# Minibinder contacts with ribosomal silencing factor RsfS

The target was ribosomal silencing factor RsfS: MSKLRYGIIILILTSSGDSKPLENIDIARRIADIASEKQASDIIVTDVRGLSSITDYQVVLSADNTRLARAILDEVTERLKKEGQRPLHSEGIGPDQEWLIVDYGPVMMHVFTPEKRALFDFDRLWPAAKTVLALQ

Starting binder: MSELLEKIEEAIEELEDLLDDFEKRGGKSRALIIMVQVMDFVFAEFEQEAEDAEEEEKEEIKKKLKKLREFLEELFEKIER

Folding the sequences together gives this model.
């Protein structure tokens, strides 16, 4: 009896005492919500745990042009910073910067123009991955 | 130029940019690893499409694919260090 109660108390305190920052999936959902507000399209959140050794969730979205892509990236990163989430790294790919990546660690954000998204067929990279969220 | 050749040229340009970024930063990034995985997948897709290409284009496609593979192998080596 006491061993069971002691174990329950430790579990409860550990969960509560760690402060409830966003779970990794909630970080991915926040990115999707902010991007949707900023006119991103075809937003997909994919669970790649067990399929990728690099990250847990991928957030992939389209922006009609590179100005919008940059605006989405800036808005997401600014709002997440205010919530205590800083990226480890961000970069743009290619001479026209039509693929932007933001690495949050357990979550990776990808902003594509539609042409680059189609070229890399990124949505099929992990065919066994579960789609967590899809917004048009 | 065929649609496949245009795609291969674009992929070569992206890999050239990736190699340049890697050298500037002097190290691996997790974004680089994902990008190399994407390009490896794309390369395999190009090889499949090349089997159905017109005969007069196959030699040029083969040449471009060899160049793309060389860039991809160079990136793999940098990641494994």
């Amino acid at each position: 009896m006491s061993k069971l109660r002691y174990g329950i108390i430790i579990l409860i305190l550990t969960s509560s005492g760690d402060s409830k920052p966003l779970e990794n999936i909630d970080i991915a959902r926040r990115i999707a919500d902010i991007a949707s507000e900023k006119q991103a399209s075809d937003i997909i959140v994919t669970d790649v745990r067990g399929l990728s050794s690099i990250t847990d969730y991928q957030v992939v979205l389209s922006a009609d042009n590179t100005r919008l892509a940059r605006a989405i990236l800036d808005e997401v990163t600014e709002r997440l910073k205010k919530e205590g989430q800083r990226p480890l790294h961000s970069e743009g790919i290619g001479p026209d910067q039509e693929w932007l990546i933001v690495d949050y660690g357990p979550v990776m954000m990808h902003v594509f123009t539609p042409e680059k998204r189609a070229l890399f067929d990124f949505d099929r990279l992990w065919p066994a991955a579960k789609t967590v969220l899809a917004l048009q | 130029m065929s649609e496949l050749l245009e795609k291969i040229e674009e992929a070569i340009e992206e890999l050239e940019d990736l190699l340049d970024d890697f050298e500037k930063r002097g190290g691996k990034s997790r974004a680089l690893i994902i990008m190399v995985q994407v390009m490896d997948f794309v390369f395999a897709e190009f090889e499949q499409e090349a089997e159905d290409a017109e005969e007069e284009e196959k030699e040029e496609i083969k040449k471009k694919l060899k160049k793309l593979r060389e860039f991809l192998e160079e990136l793999f080596e940098k990641i494994e260090r």

Every structure and outcome here was computed, and nothing rests on a binding measurement.

## Helix 2 and the surface from I54 to F120

The first mutant combined I33Q and V42H in binder helix 2, where I33 lay against target I54 and V42 against target F120. Predicted binding was essentially unchanged, so the starting binder remained the working design. Q33 still touched I54, while H42 packed on F120 and D121 and hydrogen-bonded to the F120 backbone. Both positions seemed to tolerate polar side chains.

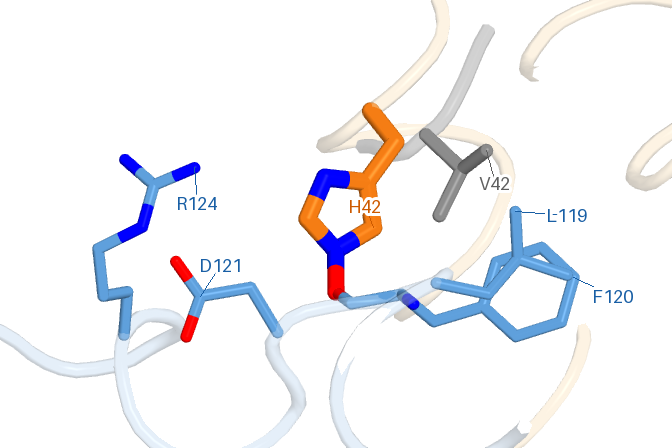
V42H near target L119, F120, D121 and R124, with the old side chain gray, the new one orange and target residues blue. Each close-up shows one of several predicted models, with close polar atoms joined by dashes; the description keeps to bonds found in a majority of the models.

Next came D21M and M39Y. In helix 1, D21 sat near the like charge of target E91; in helix 2, M39 touched F120. This mutant was predicted to bind more tightly and became the working design. Y39 reached target I93 and W99 as well as F120, and M21 only grazed E91 and G92. Broader hydrophobic packing, relief of charge repulsion, or both could account for the gain.

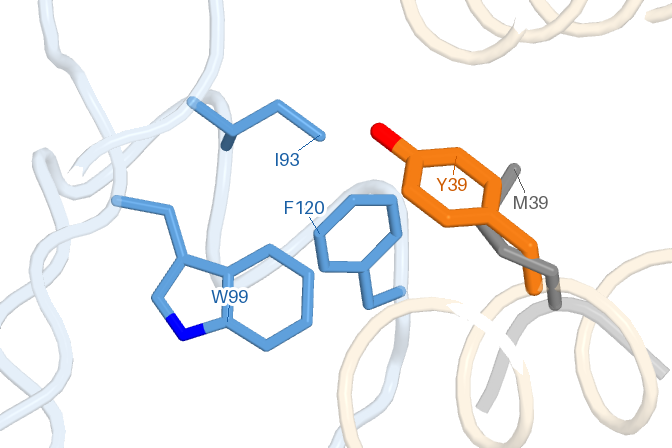
M39Y with target I93, W99 and F120.

V38R replaced a valine nestled against target W99, F120 and F122, while Y39M took away the ring touching I93, W99 and F120. The prediction was for weaker binding. R38 met F120, F122 and L125 but missed W99, and M39 kept only F120. A charge among hydrophobic residues and the loss of the ring were both plausible costs.

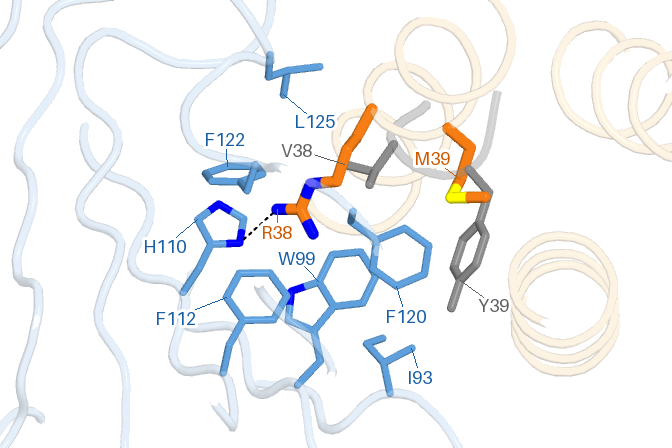
V38R and Y39M with target I93, W99, F120, F122 and L125.

I34T altered a contact with target I54, and R69E reversed a charge in helix 3 that had no stable target partner. The pair left predicted binding about the same and was not kept. T34 touched target I101 instead, apparently an even trade, and E69 found no lasting contact either.

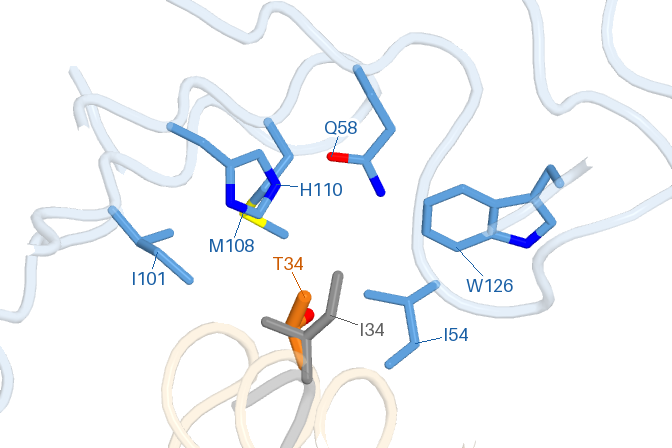
I34T with target I54, I101 and M108.

Y39V and F41Y changed two binder rings, the first lying on target I93, W99 and F120, the second on R124 and L125. The mutant was predicted to bind more weakly. Y41 preserved its contacts, whereas V39 reached only F120, making the shortened side chain the likelier cause.

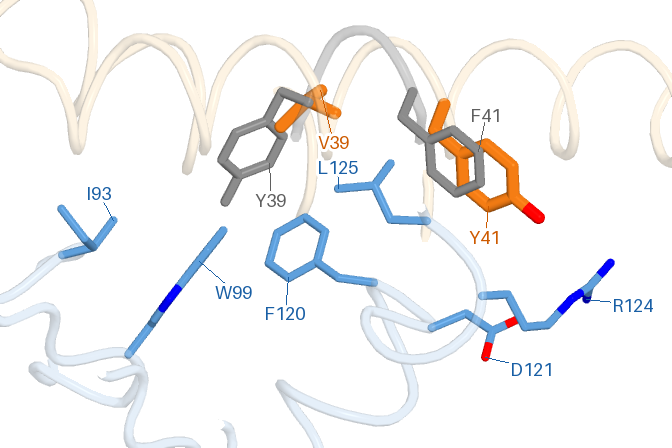
Y39V and F41Y with target I93, W99, F120, R124 and L125.

## The E91 strand and the L119 helix

L32N and M35L were tested together in helix 2. L32 rested on target E91, and M35 stretched across E91, G92, I93, W99 and I101. Weaker binding was predicted. N32 hardly met E91, L35 retained only I93 and W99, and binder R25 lost its salt bridge to E91. Branched leucine may have covered this surface less well than methionine, though N32 could also have contributed.

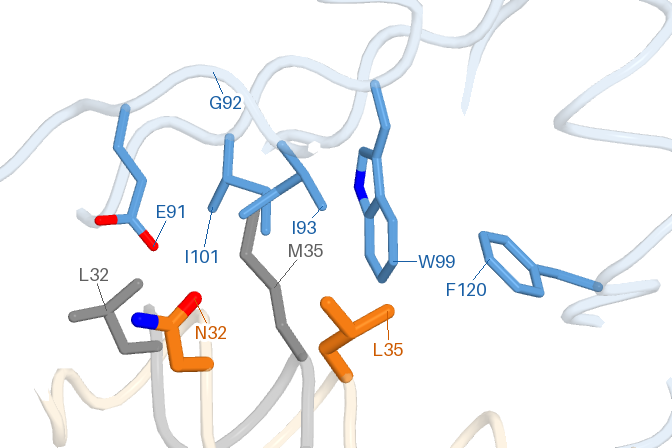
L32N and M35L with target E91, G92, I93, W99 and I101.

K7L changed a helix 1 residue touching target L119, and L32F enlarged the one on E91. Predicted binding held steady, as did the working design. L7 still touched L119, while F32 had no consistent partner, suggesting that position 32's contact with E91 was dispensable.

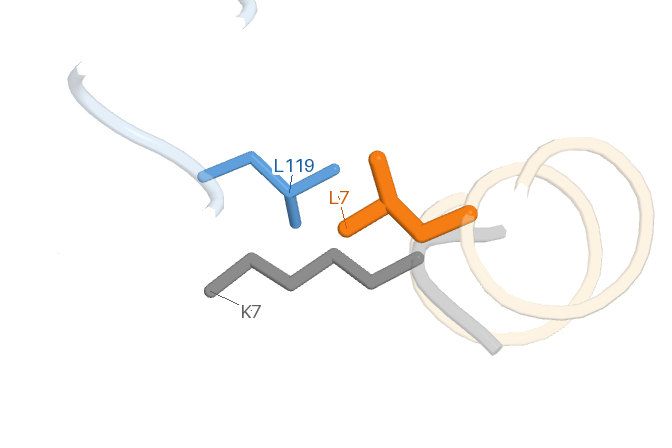
K7L beside target L119.

I34T, at the contact with target I54, returned with V38L, at the contact with W99, F120 and F122. The mutant was predicted to bind about as tightly as the working design and was set aside. T34 again switched to I101, and L38 kept valine's partners while also touching L125. A somewhat larger hydrophobic residue seemed to fit here.

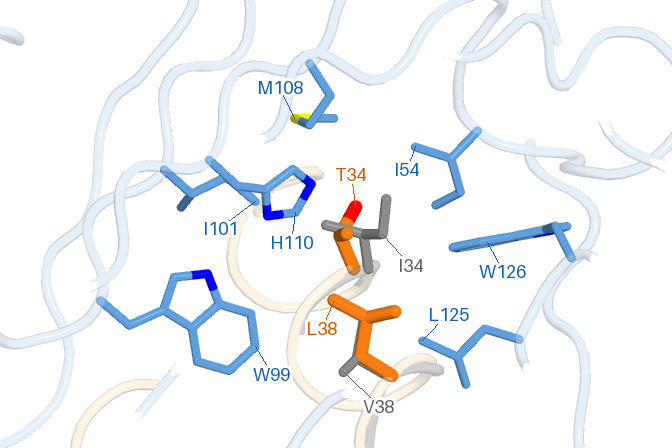
V38L and I34T with target I54, W99, I101 and L125, the old binder overlaid on the new pose.

K7Y and M35F put rings at the contact with target L119 and on the patch formed by E91, G92, I93, W99 and I101. No real change in binding was predicted, and neither was retained. Both rings kept their predecessors' partners. That phenylalanine covered what leucine had not suggested that reach mattered at position 35.

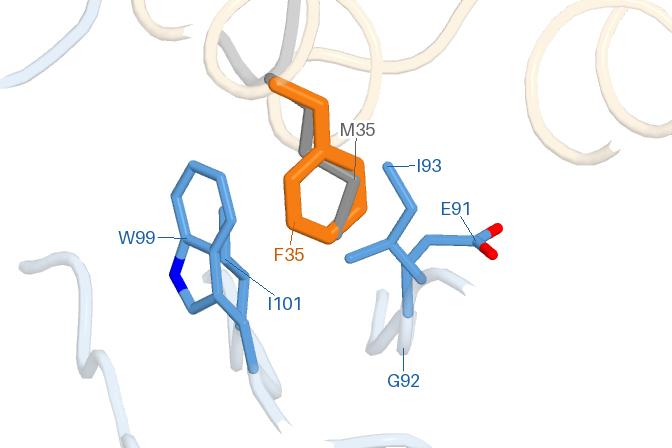
M35F with target E91, G92, I93, W99 and I101.

## The I93, W99 and F120 patch

Another mutant paired L32N, beside target E91, with Y39I, at the ring spanning I93, W99 and F120. It was predicted to bind more weakly. N32 brushed E91 and I93, and I39 touched F120 alone. Hydrophobicity without tyrosine's reach seemed insufficient, although N32 again clouded the attribution.

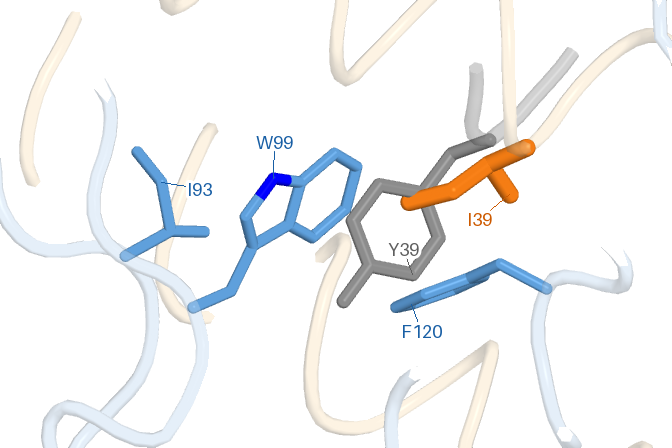
Y39I with target I93, W99 and F120.

Y39L replaced the same ring, alongside E10D in helix 1, where E10 formed a salt bridge with target K116 and lay near the like charge of E98. This combination also came out weaker in the prediction. D10 touched L119 but lost the bridge, and L39 met only F120. Either loss could have mattered, but the retreat from I93 and W99 matched every other replacement of Y39.

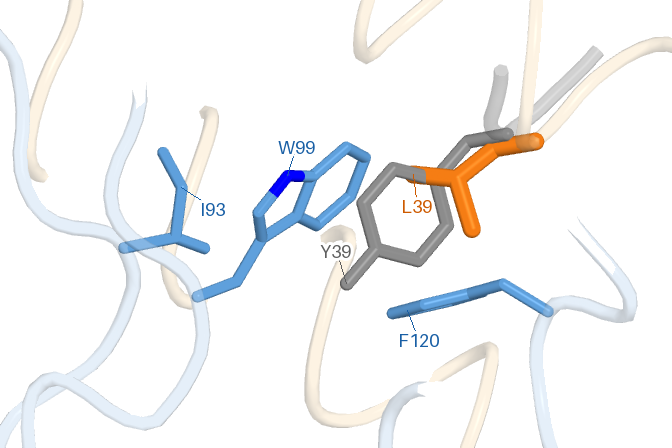
Y39L with target I93, W99 and F120.

## The D103 region and the helix 2 contacts

R30L and F41L changed widely separated parts of helix 2. R30 packed on target I54, D103 and G105, formed a salt bridge with D103 and hydrogen-bonded to the I54 and G105 backbones; F41 lay on R124 and L125. The mutant was predicted to bind more weakly, and its pose shifted. L30 touched H89, I101 and D103, with a backbone hydrogen bond to E91, while L41 moved to L51 and W126. The binder's salt bridges to K116 also disappeared. Arginine's polar network may have held the helix in register, though F41L was not tested separately.

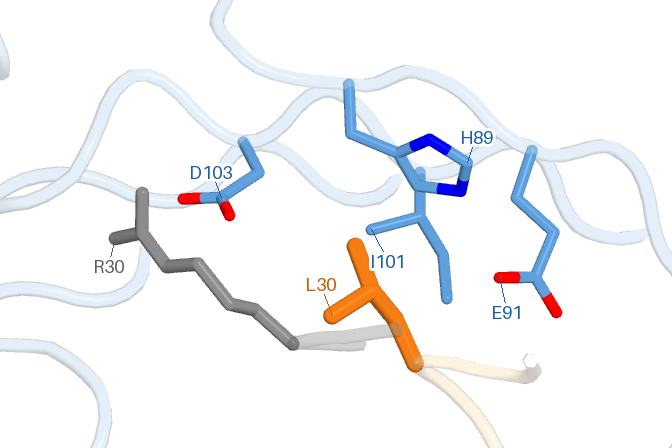
R30L with target H89, E91, I101 and D103, the old binder overlaid on the new pose.

L18I altered a helix 1 contact with target I93, and V38K altered the contact with W99, F120 and F122. The result was predicted to bind far more weakly. No reliable pose emerged, so new contacts could not be read. Burying lysine among aromatic rings was a likely penalty, consistent with the V38R mutant, but L18I may have added to it.

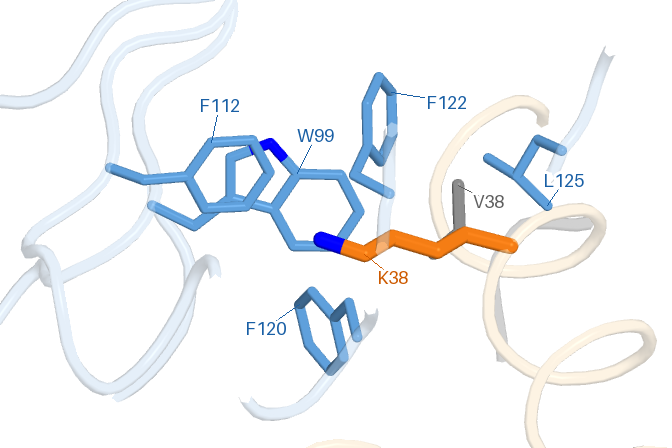
V38K, overlaid on the earlier design's pose, with target W99, F120, F122 and L125.

R30Y replaced the arginine bonded to target I54, D103 and G105, while M35N replaced the methionine spanning E91, G92, I93, W99 and I101. Much weaker binding was predicted, and the model could not place the binder with confidence. Tyrosine could not supply the salt bridge, and short, polar asparagine probably suited the largely hydrophobic patch poorly; their shares were unresolved.

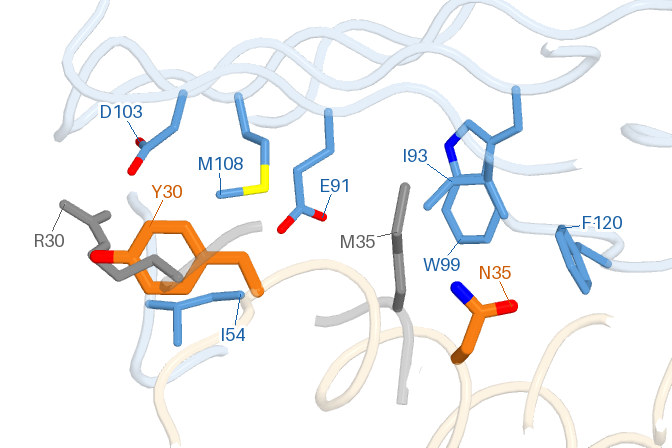
R30Y and M35N with target I54, I93, W99 and D103.

## Around K116, G94 and L119

E14D shortened a helix 1 residue that touched target I93 and formed a salt bridge with K116. It came with Q48E in helix 2, where Q48 had no persistent target contact. The mutant was predicted to bind more tightly and became the working design. D14 kept both interactions, and E48 still had none. Elsewhere, binder D17 met I93, M21 met E91, and E10 no longer sat close to target E98. These small shifts did not clearly explain the gain.

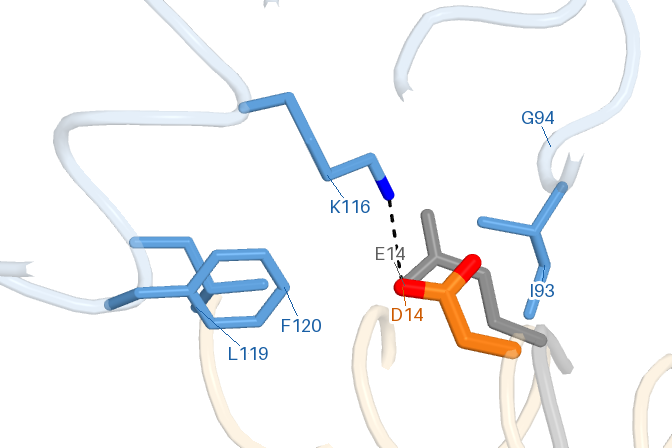
E14D with target I93, G94 and K116.

D17Q and F46R followed; in that design, D17 touched target I93 and F46 packed on L119. Tighter binding was again predicted, and both changes were kept. Q17 packed on I93 and G94 and hydrogen-bonded to the G94 backbone, while R46 hydrogen-bonded to the L119 backbone. Each new side chain could donate a hydrogen bond where the old one could not, so either may have helped.

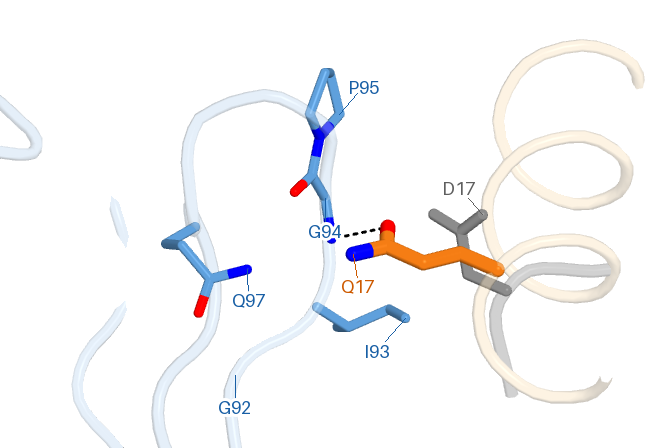
D17Q with target I93, G94 and P95.

## The assembled interface

The best design carried E14D, D17Q, D21M, M39Y, F46R and Q48E. It was predicted to bind far more tightly than the starting binder, with a confidently modelled interface.

Final binder: MSELLEKIEEAIEDLEQLLDMFEKRGGKSRALIIMVQVYDFVFAEREEEAEDAEEEEKEEIKKKLKKLREFLEELFEKIER

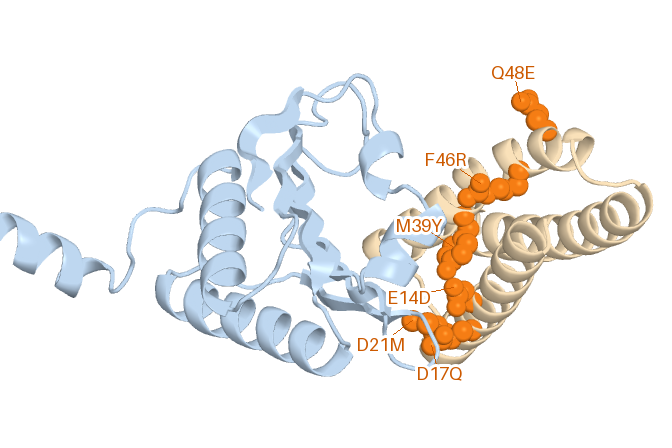
The final complex, with the target pale blue, the binder pale orange and side chains that differ from the start as orange spheres.

The predictions favored broad coverage of target I93, W99, I101, F120 and F122 by binder helix 2. That meant methionine or phenylalanine at position 35, valine or leucine at 38, and tyrosine at 39. Around this core, they favored R30 against target D103 and the nearby backbone, an acid at 14 facing K116, and hydrogen-bond donors at 17 and 46 facing the G94 and L119 backbones. An uncharged residue at 21, near target E91, was also part of a gain. Binder positions 7, 33, 34 and 42 appeared tolerant.

Because changes came in pairs, individual effects remained inferences. With that caveat, the predictions argued against positive charge at 38, leucine or asparagine at 35, asparagine at 32, nonaromatic replacements for Y39, and giving up the arginine at 30.